# Design review: a nanobody against a Micrococcales cupin domain-containing protein

Target, the cupin domain-containing protein: MLQATTIILEHTSIPPEQVVEGSPTTGLAVLVEGTPEIGVWEHTPGVSTDIEVDELHVVLAGDATLEIEGHETLYLVPGAIVRLTTGMRTTWTVRETLRKLYVA

Starting nanobody: EVQLLESGGGEVQPGGSLRLSCAASGFTFDDDVLSWYRQAPGKQREWVSVILFNGGTVYAESVKGRFTISRDNAKNTLYLQMSSLRAEDTAVYYCAKLEWHHLYLRPTYWGQGTLVTVKP

Folding the sequences together gives this model.
Amino acid sequence: MLQATTIILEHTSIPPEQVVEGSPTTGLAVLVEGTPEIGVWEHTPGVSTDIEVDELHVVLAGDATLEIEGHETLYLVPGAIVRLTTGMRTTWTVRETLRKLYVA
Amino acid sequence: EVQLLESGGGEVQPGGSLRLSCAASGFTFDDDVLSWYRQAPGKQREWVSVILFNGGTVYAESVKGRFTISRDNAKNTLYLQMSSLRAEDTAVYYCAKLEWHHLYLRPTYWGQGTLVTVKP
Repeated sequence: MLQATTIILEHTSIPPEQVVEGSPTTGLAVLVEGTPEIGVWEHTPGVSTDIEVDELHVVLAGDATLEIEGHETLYLVPGAIVRLTTGMRTTWTVRETLRKLYVA
Repeated sequence: EVQLLESGGGEVQPGGSLRLSCAASGFTFDDDVLSWYRQAPGKQREWVSVILFNGGTVYAESVKGRFTISRDNAKNTLYLQMSSLRAEDTAVYYCAKLEWHHLYLRPTYWGQGTLVTVKP
């Protein structure tokens, strides 16, 4: 049994062109390979941008604001469930390390 | 009209167990996303657990391994089996029906709540 909320994730830096503020890092562990891929992702405090793919995610921990170009701003706290689609341009403003379970 | 009615709350010793039920009416369990929340005295309502329409379950870290969410579609009832209860689990427990609002699921319908008290 894997504990998605407590599994230790190895972090890497975010490409500098995607960092807007701070020195955030991300961690990723793929739990189930395939279609769908299921994994755990986290982002330390800071602001970054991304171009998304199709996924559903459930926020497990943290506090963040997710801005999506052309959509309303989302506030992410534990229990938030969001769907993202390929090509969305996002800005992640993370105040407390955000951890999510994703299905992609 | 959507109605949710929680039951099964009560007083329990630390380490004890309770099973909460949420009887639903006004919709048939199908593609619905159902969740439990709780509110301790003086605190904001917090998420406890969610069960997705495909049966996938997700838990807040504070309850994982101790609580189990489940549903019985034939009875239109959502359950929360709570075990290894602690004083910090004392709260009013609410079931909620979540509905898509744009890109996110939002609790849209709430029950009236059922009180769980874990004695000190």

The site is a largely hydrophobic set of target strands and neighboring loops. The binder's CDR3 pairs backbone to backbone with target I81 and R83, while its side chains reach target L56, H71, L74 and M88. CDR2 rests on target V58 and I81, and the framework meets target T5, P78 and G79.

All structures and effects on binding here are computed rather than measured. Numbering is sequential along each chain and follows no antibody scheme.

## L103V

L103V, in CDR3, is predicted to bind better than the start and becomes the working design. Valine keeps leucine's backbone hydrogen bond with target R83 and its packing on H71, but gives up M88. Framework W47 gains contact with target V58. A β-branched residue may suit this strand-like stretch.

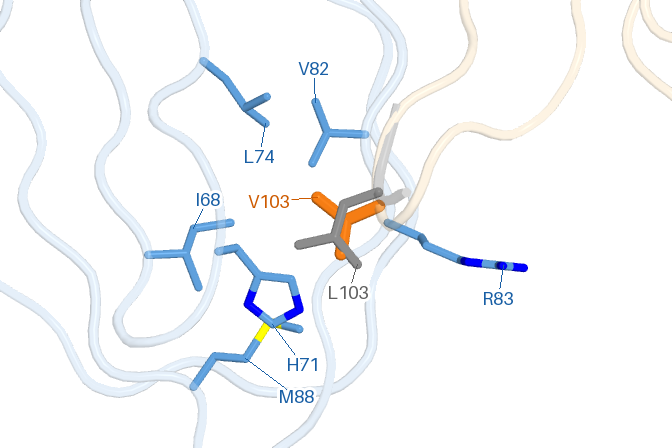
L103V, with the old side chain gray, the new one orange and target residues, including H71, R83 and M88, blue. Throughout, dashed lines are the polar contacts of just the one model drawn; the discussion ignores those that don't recur across predictions.

## G55P

G55P, in CDR2, is expected to help and is carried forward. Glycine has no stable contact, whereas proline lies against target I38, L101 and V103. The ring probably covers this hydrophobic patch and may also stiffen the loop.

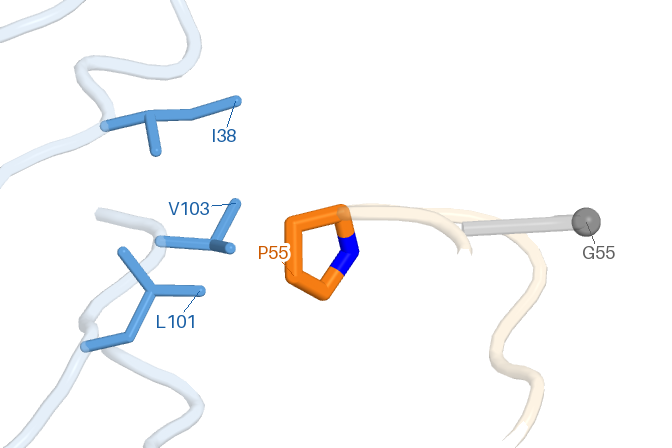
G55P near target I38, L101 and V103, with the old binder laid onto the new pose.

## Y104V

The CDR3 variant Y104V is a poorer predicted binder. Tyrosine touches target E72 and L74, while valine reaches only L74. A new salt bridge from binder R106 to target E72 apparently cannot make up for the smaller side chain.

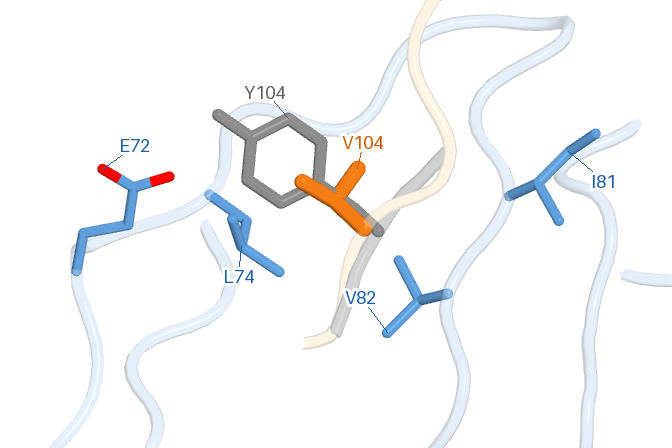
Y104V beside target E72 and L74.

## V50W

V50W, in CDR2, is predicted to bind far worse. Valine sits against target I81, and with tryptophan the complex cannot be modelled reliably. The indole may be too large for the space.

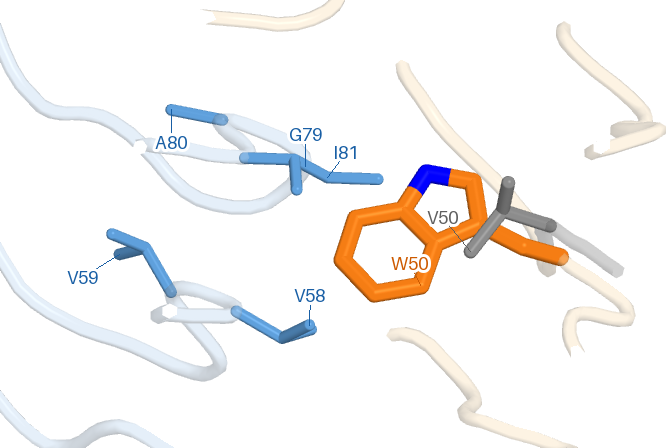
V50W with target V58, G79 and I81.

## V103T and L105V

Together, V103T and L105V are expected to hurt badly. Both original residues pair with the target strand, and binder L105 also packs against target I81. The variant has no dependable pose, so added polarity at 103 cannot be separated from shorter reach at 105.

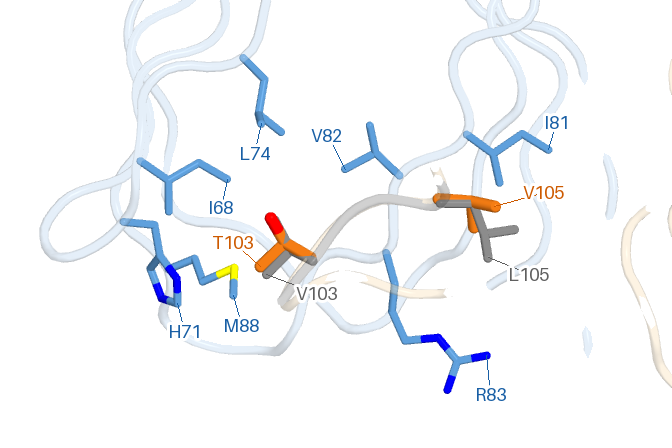
V103T and L105V near target H71, I81 and R83.

## V103P and Y104A

Combining V103P with Y104A is predicted to be very harmful, and the binder's placement becomes uncertain. Proline lacks the amide hydrogen used in strand pairing, and alanine removes the ring that meets target E72 and L74. Either could be responsible.

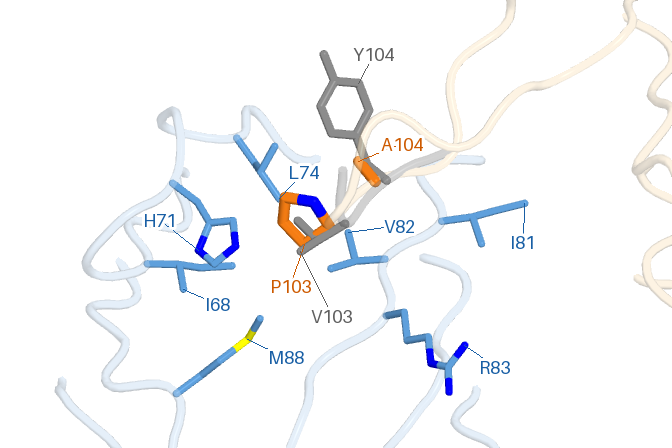
V103P and Y104A with target H71, L74 and R83.

## N54I and H102D

The variant with N54I in CDR2 and H102D in CDR3 is a better predicted binder, and both substitutions join the working design. Asparagine only grazes target P36, I38 and V103, whereas isoleucine settles against these nonpolar residues. Histidine brushes target R83, whereas aspartate packs against and hydrogen-bonds to target H71 and makes a backbone hydrogen bond to R83. Binder V103 also gains packing on target R83. Neither substitution can be credited alone.

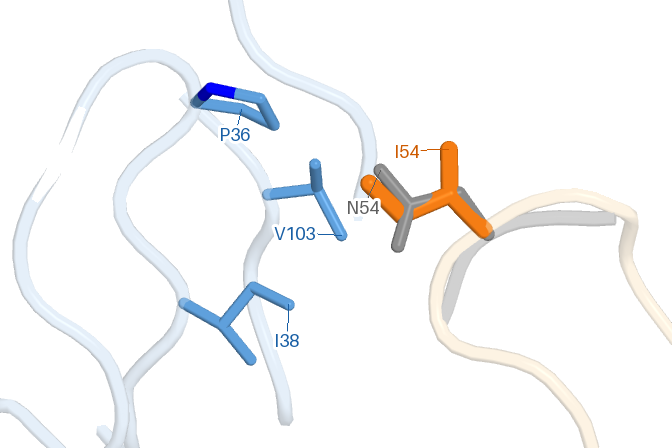
N54I beside target P36, I38 and V103.

## H101F and L105D

H101F with L105D is predicted to bind far worse and yields no trustworthy pose. Binder H101 has no lasting contact, while L105 lies on target I81. Placing a charge against that isoleucine is a plausible cause, though it is not tested alone.

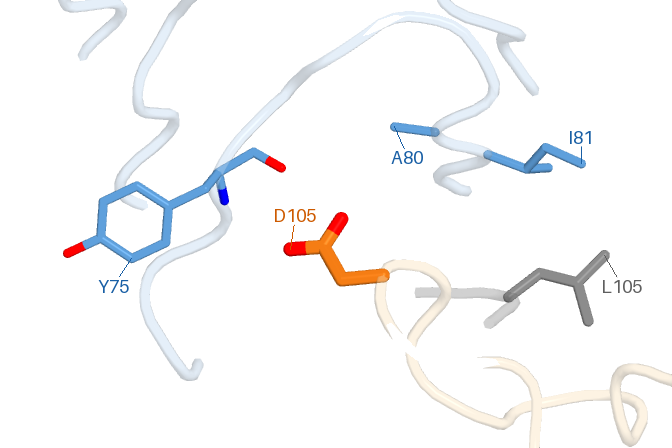
L105D near target Y75, A80 and I81, with the variant laid onto the earlier design's pose.

## I54D and V103L

I54D paired with V103L is expected to hurt greatly. Aspartate loses isoleucine's hold on target P36, I38 and V103, and binder P55 and V58 come off target L101. Leucine keeps the backbone bond but trades packing on target V82 and R83 for H71, L74 and M88. The hydrophobic patch probably disfavors a charge, although undoing L103V may contribute.

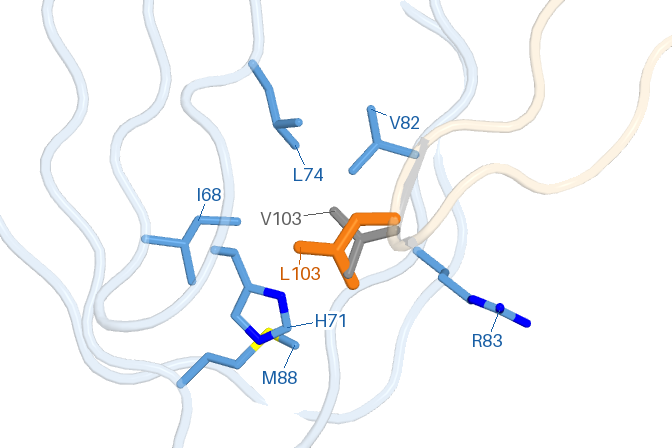
V103L among target H71, L74, R83 and M88.

## V58N and V103L

The variant carrying V58N and V103L is a much poorer predicted binder. Asparagine puts a polar group where binder V58, in CDR2, meets target L101. With no reliable pose and leucine also back at 103, the cause stays unresolved.

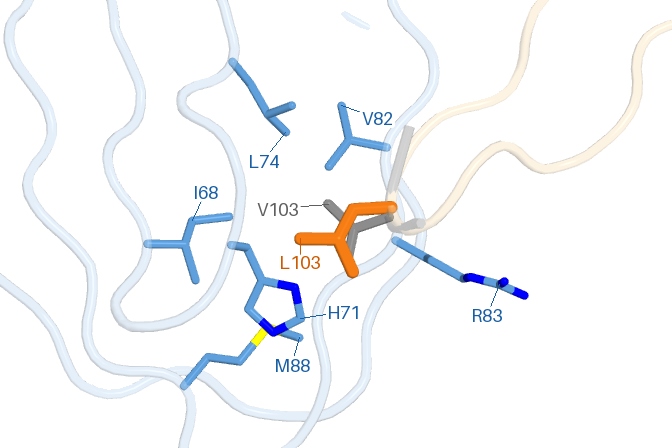
V103L with target H71, V82 and R83.

## L98Y and W100Y

L98Y and W100Y, both in CDR3, are together predicted to be very harmful. Y98 packs against target I81, which leucine only skims, but Y100 keeps just R83 from tryptophan's contacts with target L56, V82 and R83. Binder V50 and L52 lose target I81, suggesting that Y98 displaces them.

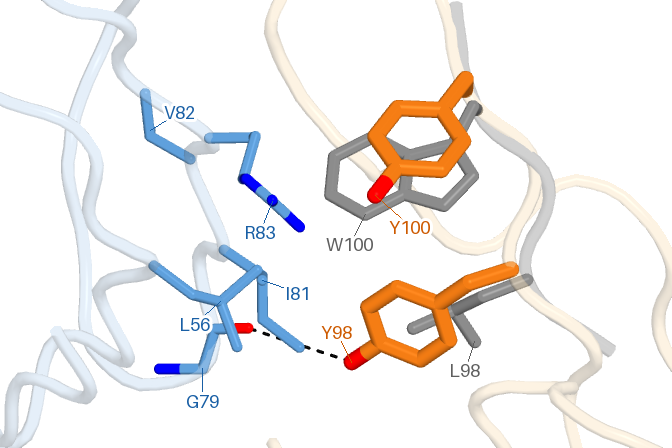
L98Y and W100Y near target L56, I81 and R83.

## V50L

V50L is predicted to bind far worse. Leucine still touches target I81, but binder W47, L52 and I54 lose target V58, I81 and P36, respectively. As with V50W, extra bulk seems the likely problem, here perhaps lifting neighbors off the surface.

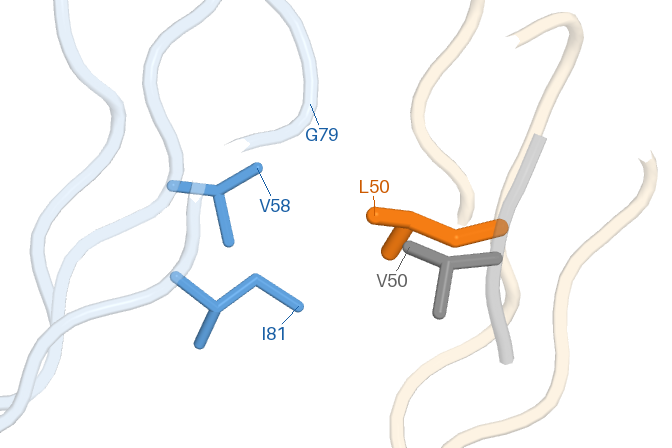
V50L beside target V58, G79 and I81.

## L105Y

L105Y is predicted to be harmless but brings no gain and is not kept. Tyrosine preserves leucine's backbone bond and packing with target I81. Some contacts lapse, including binder W100 against target L56, without evident cost.

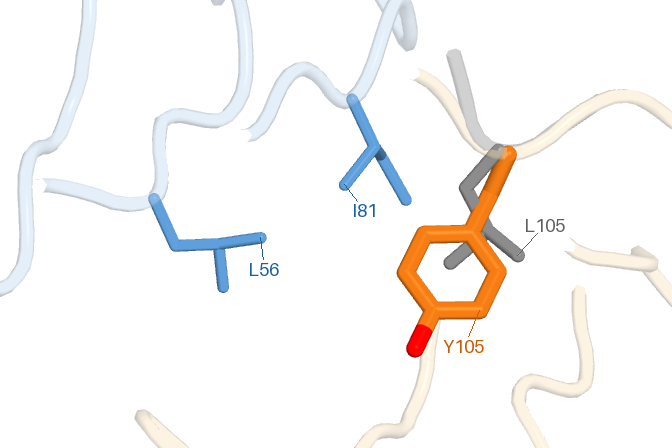
L105Y with target L56 and I81.

## W100E

W100E is expected to hurt severely. Glutamate forms a salt bridge with target R83 but abandons L56 and V82, and binder P55 loses target L101 and V103. The charge pair appears to be a poor exchange for tryptophan's broad nonpolar face.

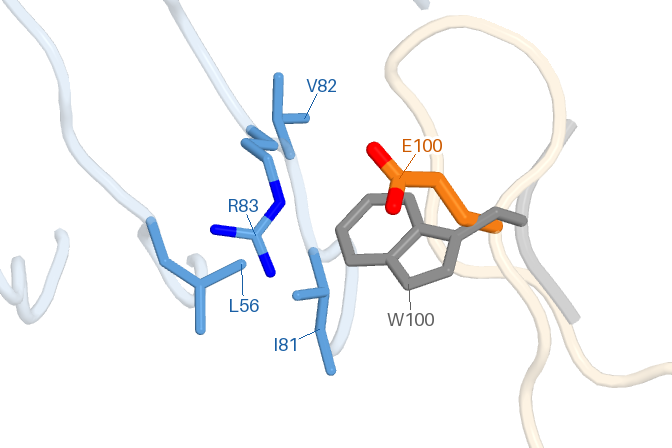
W100E near target L56, V82 and R83.

## Y104I and L105W

Y104I with L105W is predicted to bind about as well as the working design, which stays unchanged. Isoleucine retains tyrosine's contacts with target L74 and V82, though not A80. W105 keeps the backbone bond and packing with target I81 and reaches target L56 as binder W100 leaves it. Gains and losses may cancel.

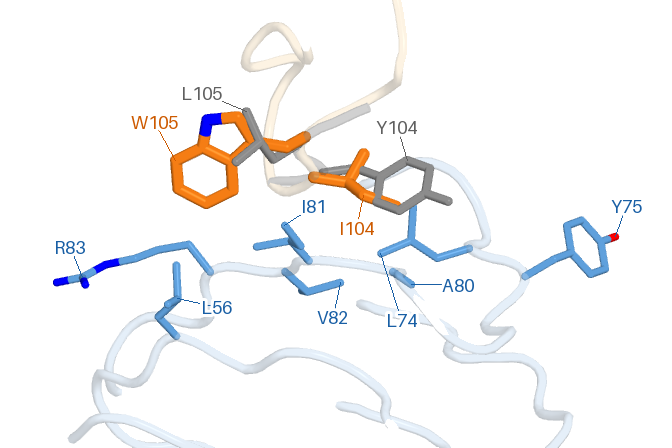
Y104I and L105W with target L56, L74, I81 and V82.

## W100Y and L105F

The pair W100Y and L105F is predicted to be harmless, with no advantage to carry forward. Y100 holds target R83 but loses L56 and V82, while F105 preserves leucine's interactions with target I81. Binder D102 and Y104 gain hydrogen bonds to target E72, although D102 now lies near that like charge.

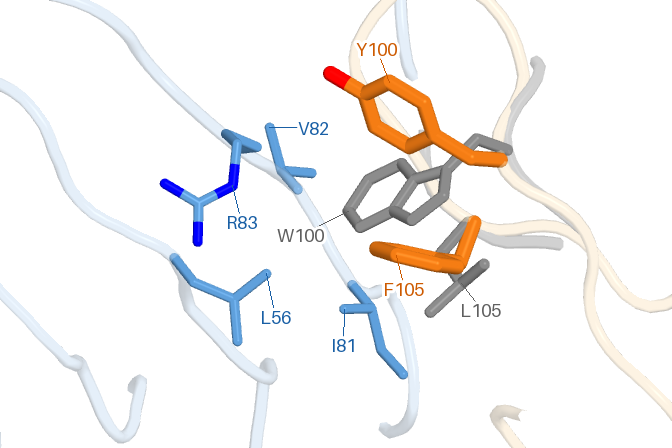
W100Y and L105F beside target L56, I81 and R83.

## W100Y

On its own, W100Y is a far poorer predicted binder. Tyrosine again loses target L56 and V82, and binder I54 comes off target V103. Comparison with the preceding variant suggests that L105F compensates for the smaller ring, though phenylalanine's own contacts do not show how.

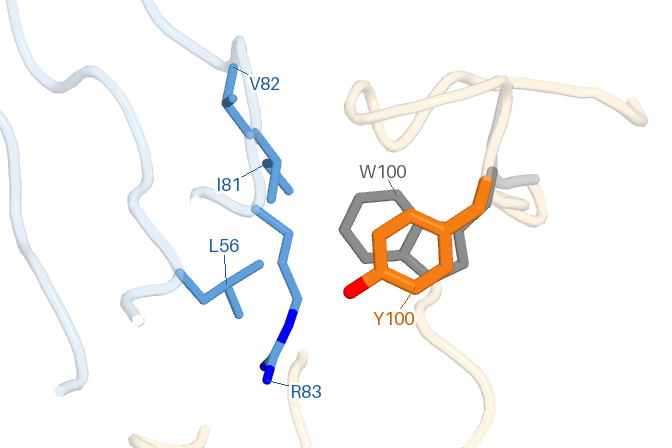
W100Y with target L56, V82 and R83.

## W100K

W100K is predicted to be very harmful. Lysine keeps none of tryptophan's contacts, and binder L52, I54 and P55 all lose packing. A flexible cation is probably ill suited to a hydrophobic surface bordered by target R83.

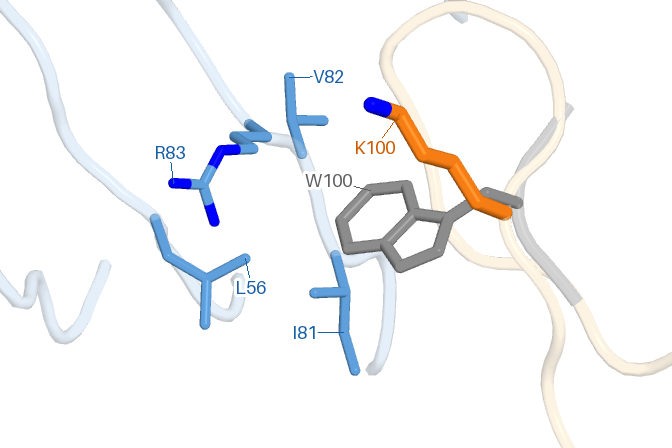
W100K near target L56, V82 and R83.

## W100G

W100G is predicted to bind much worse. Removing the side chain ends its contacts with target L56, V82 and R83, and CDR2 loses packing on target P36, I81 and L101. Tryptophan may therefore help seat both loops.

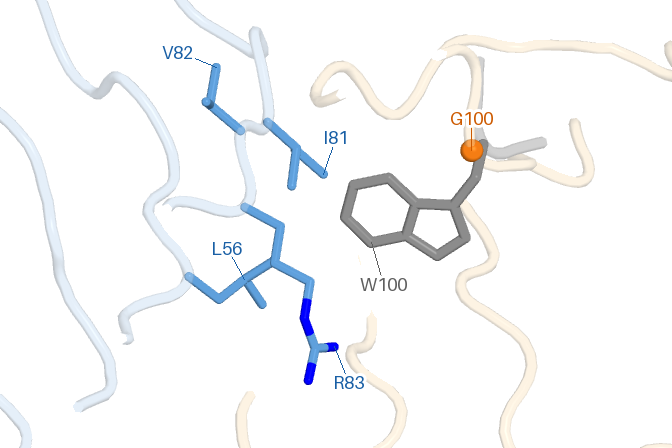
W100G beside target L56, V82 and R83.

## The final design and what the target wants

The best design carries N54I, G55P, H102D and L103V. It is predicted to bind far better than the start, and its interface is modelled with confidence.

Final nanobody: EVQLLESGGGEVQPGGSLRLSCAASGFTFDDDVLSWYRQAPGKQREWVSVILFIPGTVYAESVKGRFTISRDNAKNTLYLQMSSLRAEDTAVYYCAKLEWHDVYLRPTYWGQGTLVTVKP

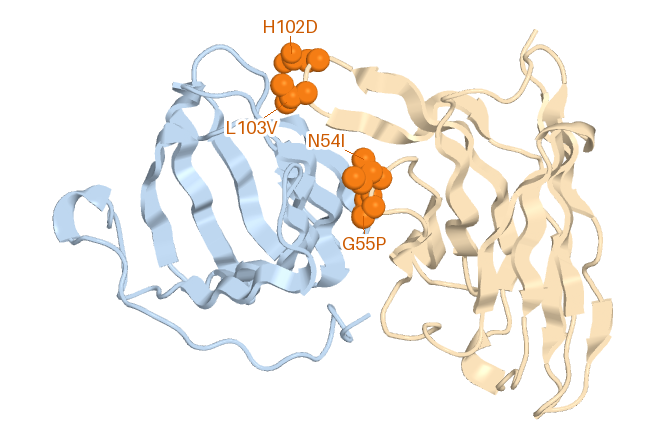
The final complex, with the target pale blue, the binder pale orange and side chains that differ from the start as orange spheres.

The predictions favor a CDR3 whose backbone at 103 and 105 pairs with target R83 and I81. Valine is preferred at binder position 103, alongside tryptophan at 100 to cover target L56, V82 and R83. Tyrosine serves at 100 only when accompanied by F105. Binder positions 104 and 105 suit sizeable hydrophobic residues, and 105 has room for aromatics.

In CDR2, they favor a compact valine at 50 against target I81, and nonpolar I54, P55 and V58 over the patch formed by target P36, I38, L101 and V103. Binder D102 offers target H71 a polar partner, though its predicted benefit is seen only together with I54. Framework W47 and E61 add contacts but are never varied.

The predictions argue against more bulk at binder position 50 and against charge or glycine at 100. On the weaker evidence of paired substitutions, they also disfavor aspartate at 54 or 105, asparagine at 58, and proline or threonine at 103.